Target, the crossover junction endodeoxyribonuclease RusA from Kushneria konosiri: MEAPAREGGPMITLSMPYPPSTNRLWRSARTNGKTKVLSSDEAKRFYSHAAVAIAEQGARGRKLAGPIEMTVTLYPRNRAKFDIDNRLKSLLDAFTKSAVWIDDSQVQRITVERAEEIVKEGRCIVTISTIGERS

Starting nanobody, numbered sequentially rather than by an antibody scheme: QVQLVESGGGLVQAGGSLRLSCAASGSTSRIYGMGWYRQAPGKQRDFLAVIFSLGSTDYADSVKGRFTISRDNAKNTAYLQMNSLKVEDTAVYYCAAELFSMSDELYWGQGTQVTVSS

Predicted starting complex, target first:
Amino acid sequence: MEAPAREGGPMITLSMPYPPSTNRLWRSARTNGKTKVLSSDEAKRFYSHAAVAIAEQGARGRKLAGPIEMTVTLYPRNRAKFDIDNRLKSLLDAFTKSAVWIDDSQVQRITVERAEEIVKEGRCIVTISTIGERS
Amino acid sequence: QVQLVESGGGLVQAGGSLRLSCAASGSTSRIYGMGWYRQAPGKQRDFLAVIFSLGSTDYADSVKGRFTISRDNAKNTAYLQMNSLKVEDTAVYYCAAELFSMSDELYWGQGTQVTVSS
């Protein structure tokens, strides 16, 4: 699936592994210490697969500068309910770790949607655009 | 780099209501989630509610239907509306924030006392 180019700056479209939610951090924080968002195995798998996907699709080290607009389409792995909002942090952290941009504070606009299609293991499609002059 | 200041705690009769506020300052544009915990004497700090930047929420089962979390992004403030309070709700209530970062940690306020009398 390929979205049409948006007006403005360069556009990158990436197929990404299904990002884990952050609800586990909130529910597992019982002291003032650090708490992992996910089990170490799930988190390791996601960030490892994300880094490989970003590199293989040519986005590692792009260090996009300036304000960024981002569109995320989530393809869930089953019909279980989930909130689309609480998966964004892991995804943004993966892009920052692979230096797709300089810092995730550059992201000024995010559009997130849940697809009706169920995909084994889940996945998401991410479009990243720099916000610039319109041509 | 975020400071959180809770307010709105105090003494309230059972069956009553109270609204807590948590004002954030500092790097507030980096706040992804804001939420509330509470800790009664001798007990663990328990999760109550969280609200994320796009408005989705999650609640502990023990407070569903009685507590409502909300957020005013212009004021960088989260609120916890607590209705139908019970003596068992007596605790120190803590605000917490989750930032966009490589670190999986929460930032904490200093807490505000809520006391529910029968």
């Amino acid at each position: 699936m390929e979205a049409p180019a948006r007006e403005g700056g360069p556009m990158i479209t990436l197929s990404m592994p299904y990002p884990p939610s952050t609800n586990r951090l909130w529910r597992s924080a019982r002291t003032n210490g650090k708490t992992k968002v996910l089990s170490s195995d799930e988190a390791k798998r996601f960030y490892s697969h994300a880094a490989v996907a970003i590199a293989e699709q040519g986005a590692r080290g792009r260090k996009l500068a300036g304000p960024i607009e981002m569109t995320v389409t989530l393809y869930p792995r089953n019909r279980a309910k989930f909130d689309i909002d609480n998966r964004l942090k892991s995804l943004l952290d993966a892009f920052t770790k692979s230096a797709v941009w300089i810092d995730d504070s550059q992201v000024q606009r995010i559009t997130v949607e849940r697809a009706e299609e169920i995909v084994k293991e889940g996945r998401c499609i991410v479009t990243i655009s720099t916000i610039g002059e319109r041509s | 780099q975020v400071q959180l200041v809770e307010s709105g705690g105090g003494l309230v009769q059972a069956g009553g209501s109270l609204r807590l506020s948590c004002a954030a300052s500092g790097s507030t544009s980096r706040i992804y989630g804001m939420g509330w915990y509470r800790q009664a004497p001798g007990k663990q700090r328990d999760f109550l509610a969280v609200i994320f930047s796009l408005g989705s929420t999650d609640y502990a089962d023990s407070v569903k239907g009685r507590f409502t979390i909300s957020r005013d992004n212009a004021k960088n403030t989260a609120y916890l509306q607590m209705n139908s309070l019970k003596v068992e709700d007596t605790a120190v209530y803590y605000c917490a924030a989750e930032l966009f970062s490589m670190s999986d940690e929460l930032y904490w306020g200093q807490g505000t006392q809520v006391t529910v009398s029968s």

The site on RusA combined helices bearing hydrophobic (Trp26, Leu88, Leu92) and charged residues (Asp85, Lys89, Asp93, Asp104) with a loop around Ala29 to Ser39. All structures and binding outcomes here were computed, not measured.

## Mutant 1: S53F

Ser53 in CDR2 had no assignable contacts, since the starting nanobody lacked a reliable pose. With S53F in place, the binder was predicted to bind better, and it became the template. Phe53 rested against target Asp85 and Leu88, probably supplying a nonpolar anchor that serine could not.

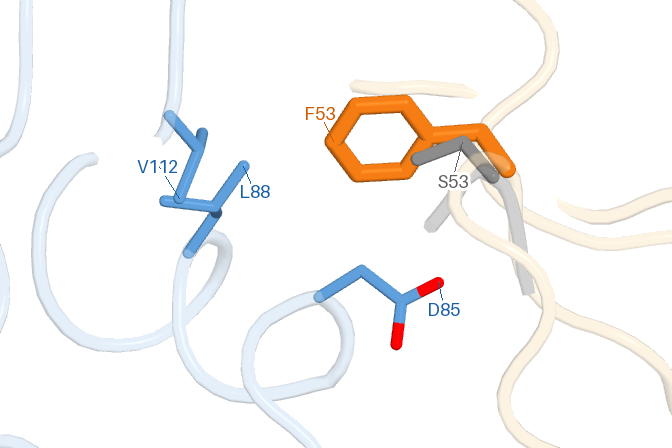
S53F near target Asp85 and Leu88, old binder laid onto the new pose, with the old side chain gray, the new orange and target residues blue. Only one of the repeated predictions is pictured each time, with dashes for its possible hydrogen bonds; the description keeps to bonds found in a majority of the models.

## Mutant 2: S101G

Ser101 in CDR3 only grazed target Lys89 and Asp104. Engineered into the template, S101G left predicted binding about the same and was not kept. The glycine backbone hydrogen-bonded to target Lys89, Asp93 and Asp104, but these bonds brought no evident benefit.

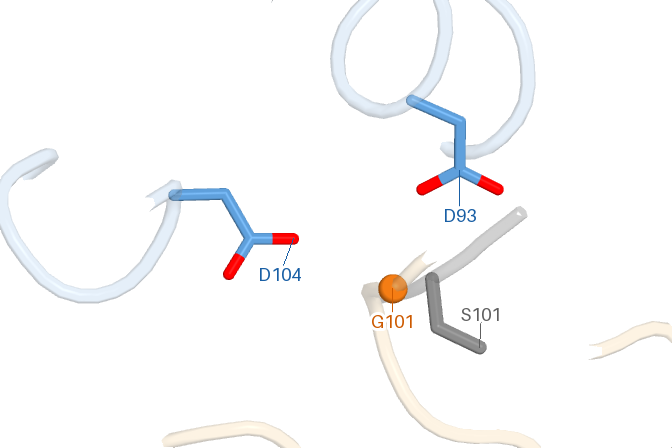
S101G near target Asp93 and Asp104, old binder laid onto the new pose.

## Mutant 3: Y32K

Tyr32 in CDR1 hydrogen-bonded to the target backbone from Asp85 to Leu88 and lay against Asn86, Leu88 and Lys89. The sequence containing Y32K was predicted to bind far more loosely. No reliable pose remained, perhaps because lysine gave up the ring's packing while bringing positive charge near target Lys89.

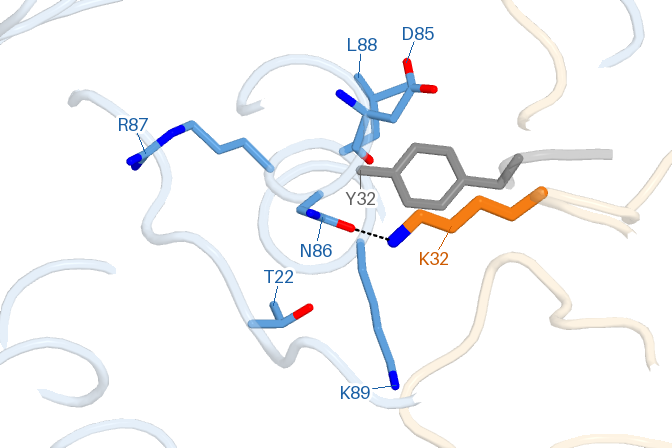
Y32K beside target Asp85 through Lys89.

## Mutant 4: G55A

Gly55 in CDR2 hydrogen-bonded through its backbone to target Asp85. Versus the template, the G55A variant was modelled as an equally good binder, so glycine stayed. Alanine made the same bond, which needs no particular side chain.

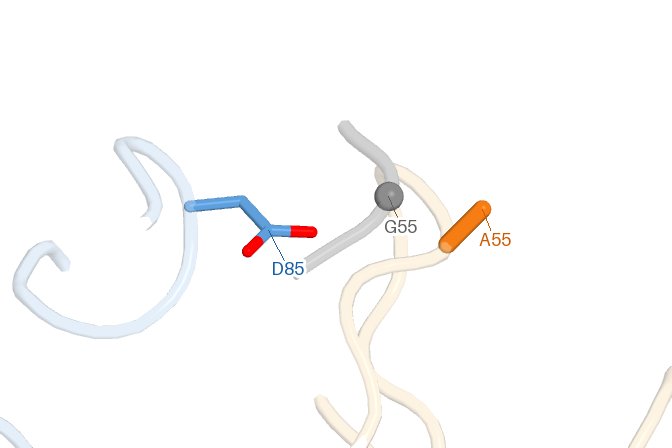
G55A beside target Asp85.

## Mutant 5: F52H+M102V

Phe52 in CDR2 touched target Asn23, Trp26, Asp85 and Asn86. Met102 in CDR3 touched target Thr96 and bonded through its backbone to target Asp104. With F52H+M102V in place, the binder was expected to bind worse. It could not be placed confidently, and either mutation might have been responsible.

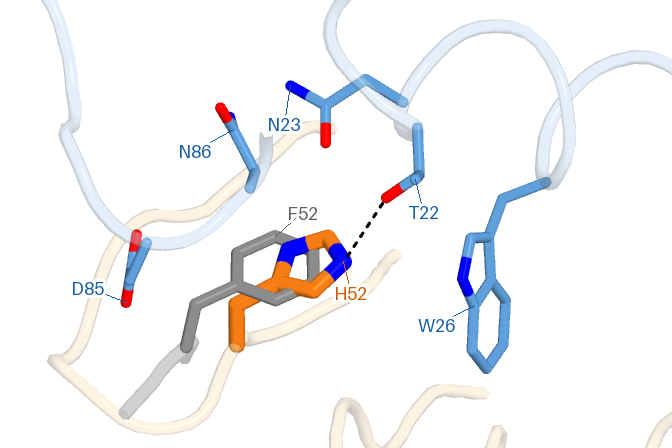
F52H near target Asn23, Trp26 and Asn86.

## Mutant 6: L54Y+F100Y

Leu54 in CDR2 contacted target Asp85 and Val112, while Phe100 in CDR3 sat against target Leu92 and Ile110. Introduced together, the mutations loosened predicted binding. No dependable pose emerged to explain why, though extra bulk or a hydroxyl on a hydrophobic surface could have contributed.

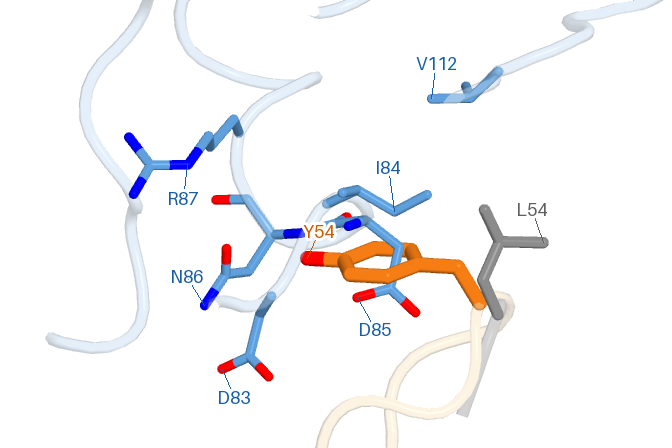
L54Y near target Asp85 and Val112, the variant laid onto the earlier design's pose.

## Mutant 7: Y32T+L54I+E98R+L99R

Besides Tyr32 and Leu54, both bonded to target Asp85, this mutant replaced two CDR3 residues. Glu98 hydrogen-bonded to target Trp26 and formed a salt bridge with target Lys89, which Leu99 brushed. The resulting sequence was predicted to bind far more loosely and had no clear pose. Arginines near that lysine may have been repelled, but no mutation was isolated.

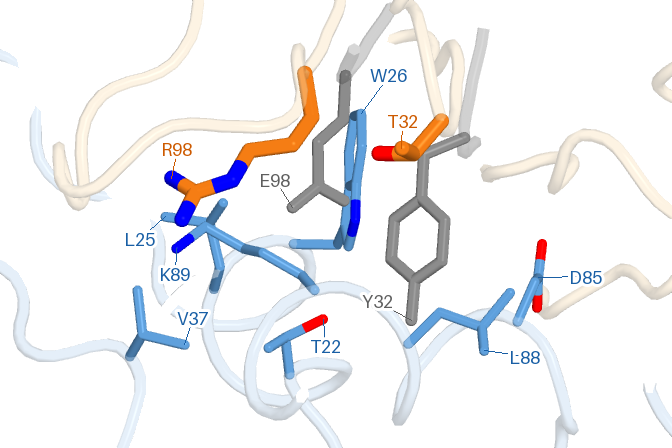
E98R and Y32T near target Trp26, Asp85 and Lys89.

## Mutant 8: Y32A+F52H+Y59S+S101G

Tyr32 and Phe52 both lay against target Asn86, Tyr59 in CDR2 bonded through its backbone to target Arg27, and Ser101 made only glancing contacts. Versus the template, this variant was the stronger predicted binder, and all four mutations were carried forward.

Ala32 touched target Lys89, His52 hydrogen-bonded to target Asn23, Ser59 kept the backbone bond, and Gly101 bonded to target Asp93 and Asp104. Tyrosine at 32 was therefore dispensable in this setting. Since S101G alone had been neutral and F52H had appeared in a losing pair, the gain may have depended on the combination.

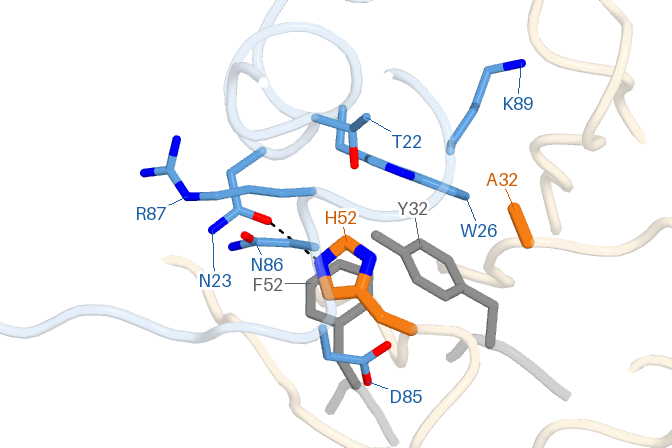
F52H and Y32A near target Asn23, Asn86 and Lys89.

## Mutant 9: H52F+F100Y+M102V+D104A

His52 bonded to target Asn23, Phe100 covered target Leu88, Lys89 and Leu92, Met102 grazed target Asp93, and the binder's Asp104 in CDR3 bonded to target Ser39. With all four replaced, the binder was expected to bind worse. The hydrogen bonds to Asn23 and Ser39 disappeared while Tyr100 kept its neighbors, suggesting that lost polar contacts were part of the cost.

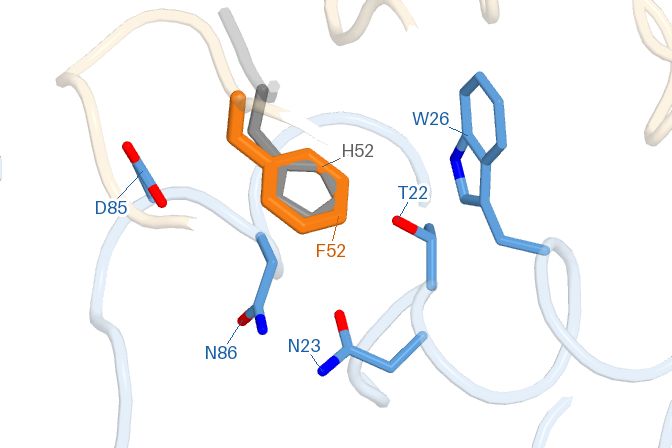
H52F near target Asn23, Trp26 and Asn86.

## Mutant 10: L54R+F100H

Leu54 and Phe100 both touched target Leu88, with Phe100 also reaching target Lys89 and Leu92. Engineered into the template, L54R+F100H sharply loosened predicted binding. The pose became uncertain, plausibly because polar side chains suited this leucine patch poorly.

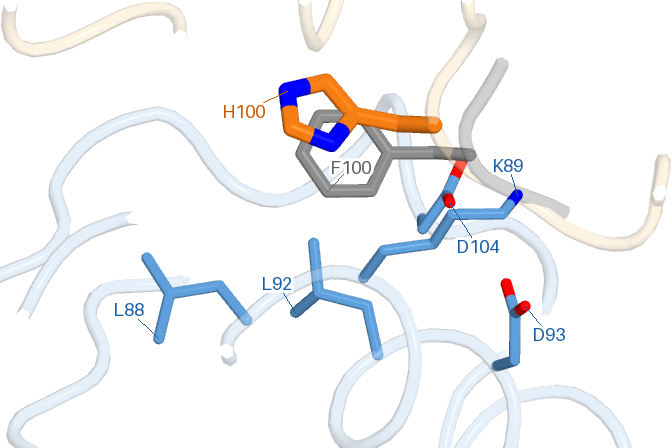
F100H near target Leu88, Lys89 and Leu92.

## Mutant 11: L54P

Alongside its packing on target Leu88, Leu54 made a backbone hydrogen bond to target Asp85. The sequence containing L54P was computed to bind far more loosely. Pro54 still touched Asp85 but lost both the bond and the leucine contact. Proline has no amide hydrogen to offer a carboxylate, which likely explains part of the drop.

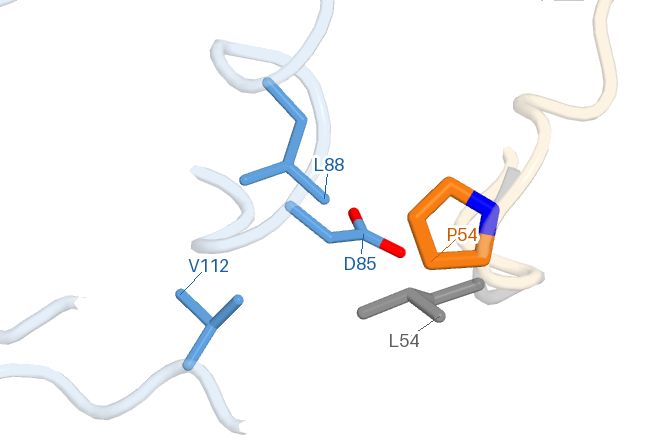
L54P near target Asp85 and Leu88.

## Mutant 12: F100M

Phe100 spanned target Leu88, Lys89 and Leu92. Versus the template, the F100M variant was the weaker predicted binder. Met100 retained only Leu92, suggesting that the broad, rigid ring mattered beyond simple hydrophobicity.

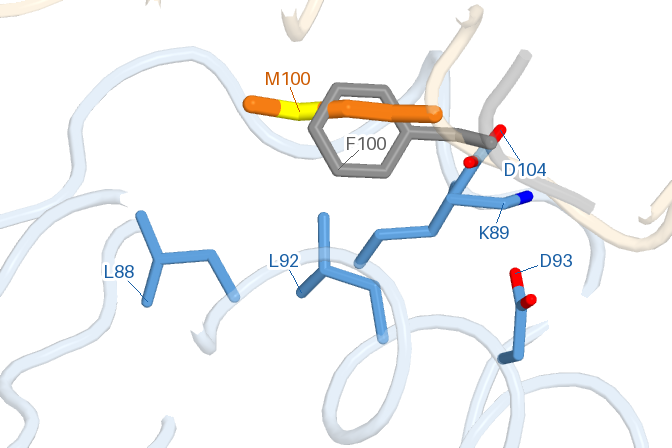
F100M near target Leu88, Lys89 and Leu92.

## Mutant 13: R30K+E105I

Arg30 in CDR1 formed salt bridges with target Asp103 and Asp104, while Glu105 in CDR3 skimmed target Lys36 and Val37. With R30K+E105I in place, the binder was predicted to bind better and became the template.

Lys30 preserved the bridges, and Ile105 settled against target Thr35. Elsewhere, Glu98 regained its bridge to target Lys89, while Phe100 left target Leu88. Better packing on the loop may have helped, although neither mutation was tried alone.

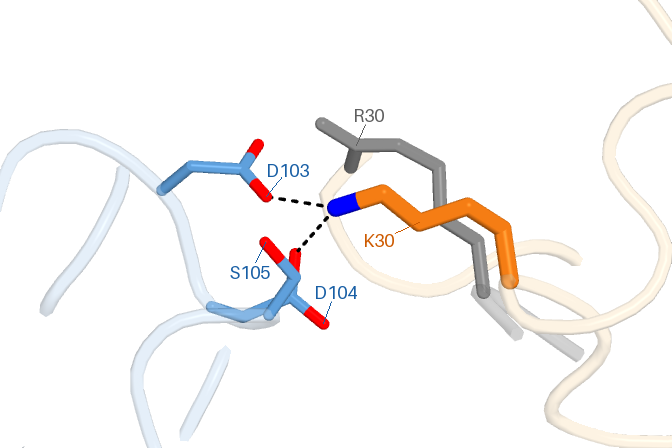
R30K beside target Asp103 and Asp104.

## Mutant 14: A97F+D104S

In CDR3, Ala97 scarcely reached target Trp26, while binder Asp104 bonded to target Ser39 and paired backbones with target Val37. Engineered into the template, A97F+D104S tightened predicted binding, and both were kept. Phe97 still only grazed the tryptophan, Ser104 retained the Ser39 bond, and framework Gln44 met target Arg30. Binder Ser103 lost hydrogen bonds, so the contacts did not clearly explain the gain.

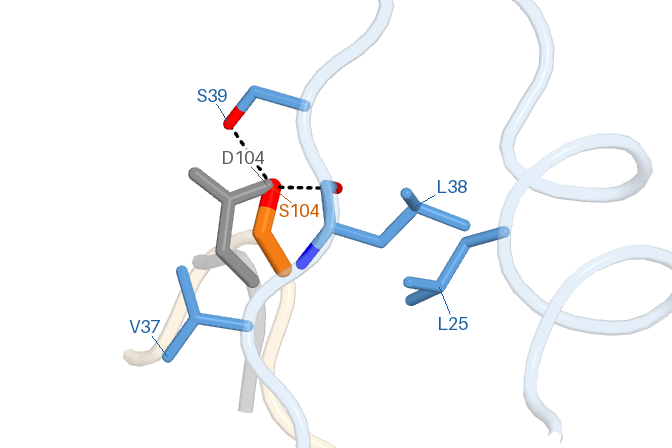
D104S near target Val37 and Ser39.

## Mutant 15: H52F+S104D

His52 hydrogen-bonded to target Asn23, and Ser104 to target Ser39. The sequence containing both reversions was predicted to bind far more loosely. Phe52 packed more widely but lost the Asn23 bond, while binder Asp104 kept Ser39 and recovered Val37. As in mutant 9, this hinted that a polar partner at 52 mattered, though the restored negative charge could also have hurt.

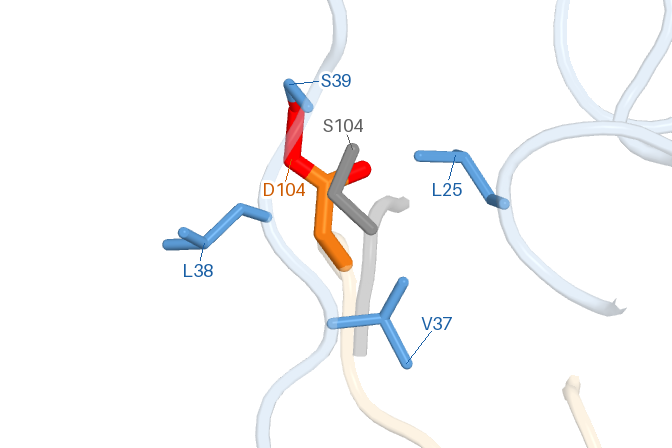
S104D near target Val37 and Ser39.

## Mutant 16: F100K+L106F

Phe100 lay against target Lys89, Leu92 and Asp104, and Leu106 in CDR3 against target Trp26. Versus the template, this variant was modelled as a much weaker binder. Lys100 gained a salt bridge to target Asp104 but left Leu92, and Phe106 left Trp26 to brush target Thr35. The charge pair apparently could not repay the lost packing, and Lys30 also lost its bridge to that aspartate.

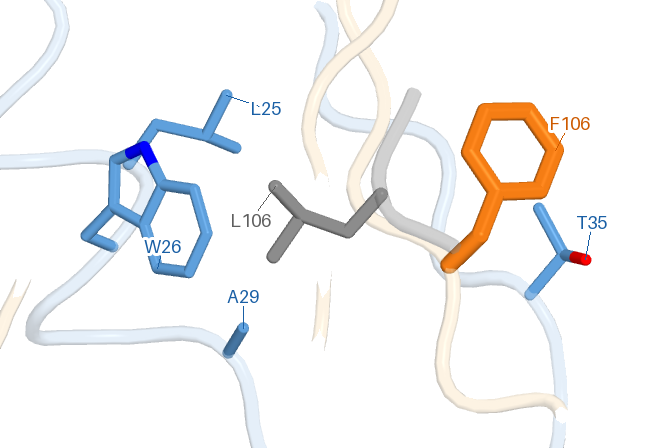
L106F near target Trp26 and Thr35.

## What the target wanted

The best design was mutant 14, predicted to bind far better than the start, with moderate confidence in its interface. It carried R30K+Y32A+F52H+S53F+Y59S+A97F+S101G+D104S+E105I.

Final sequence: QVQLVESGGGLVQAGGSLRLSCAASGSTSKIAGMGWYRQAPGKQRDFLAVIHFLGSTDSADSVKGRFTISRDNAKNTAYLQMNSLKVEDTAVYYCAFELFGMSSILYWGQGTQVTVSS

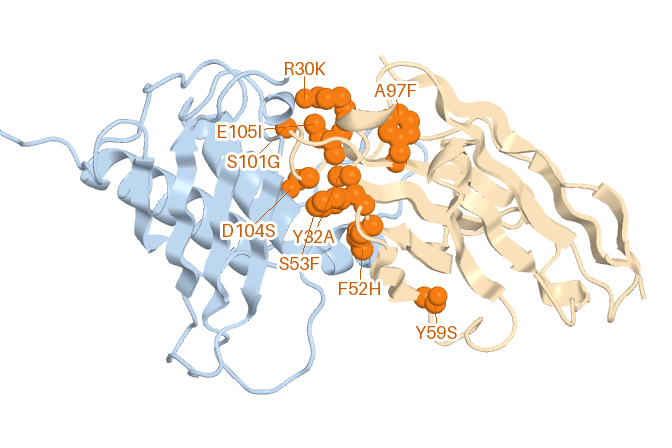
The final complex, target pale blue and binder pale orange, with side chains that differ from the start as orange spheres.

The predictions favored phenylalanine at binder positions 53 and 100, covering target Leu88 and Leu92, and single mutations supported both. In the final model, the backbone of binder residues 54 to 56 held target Asp85, while binder Tyr37, Phe47, Val50, Glu98 and Leu106 surrounded target Trp26.

Combined mutations gave less direct support for histidine at 52 facing target Asn23, small residues at 32, 101 and 104, and isoleucine at 105 against the target loop. Either arginine or lysine at 30 paired with target Asp103 and Asp104.

The predictions disfavored proline at 54, lysine at 32 and methionine at 100. Combinations that put polar residues at 100, placed arginines near target Lys89 or returned His52 to phenylalanine also fared poorly.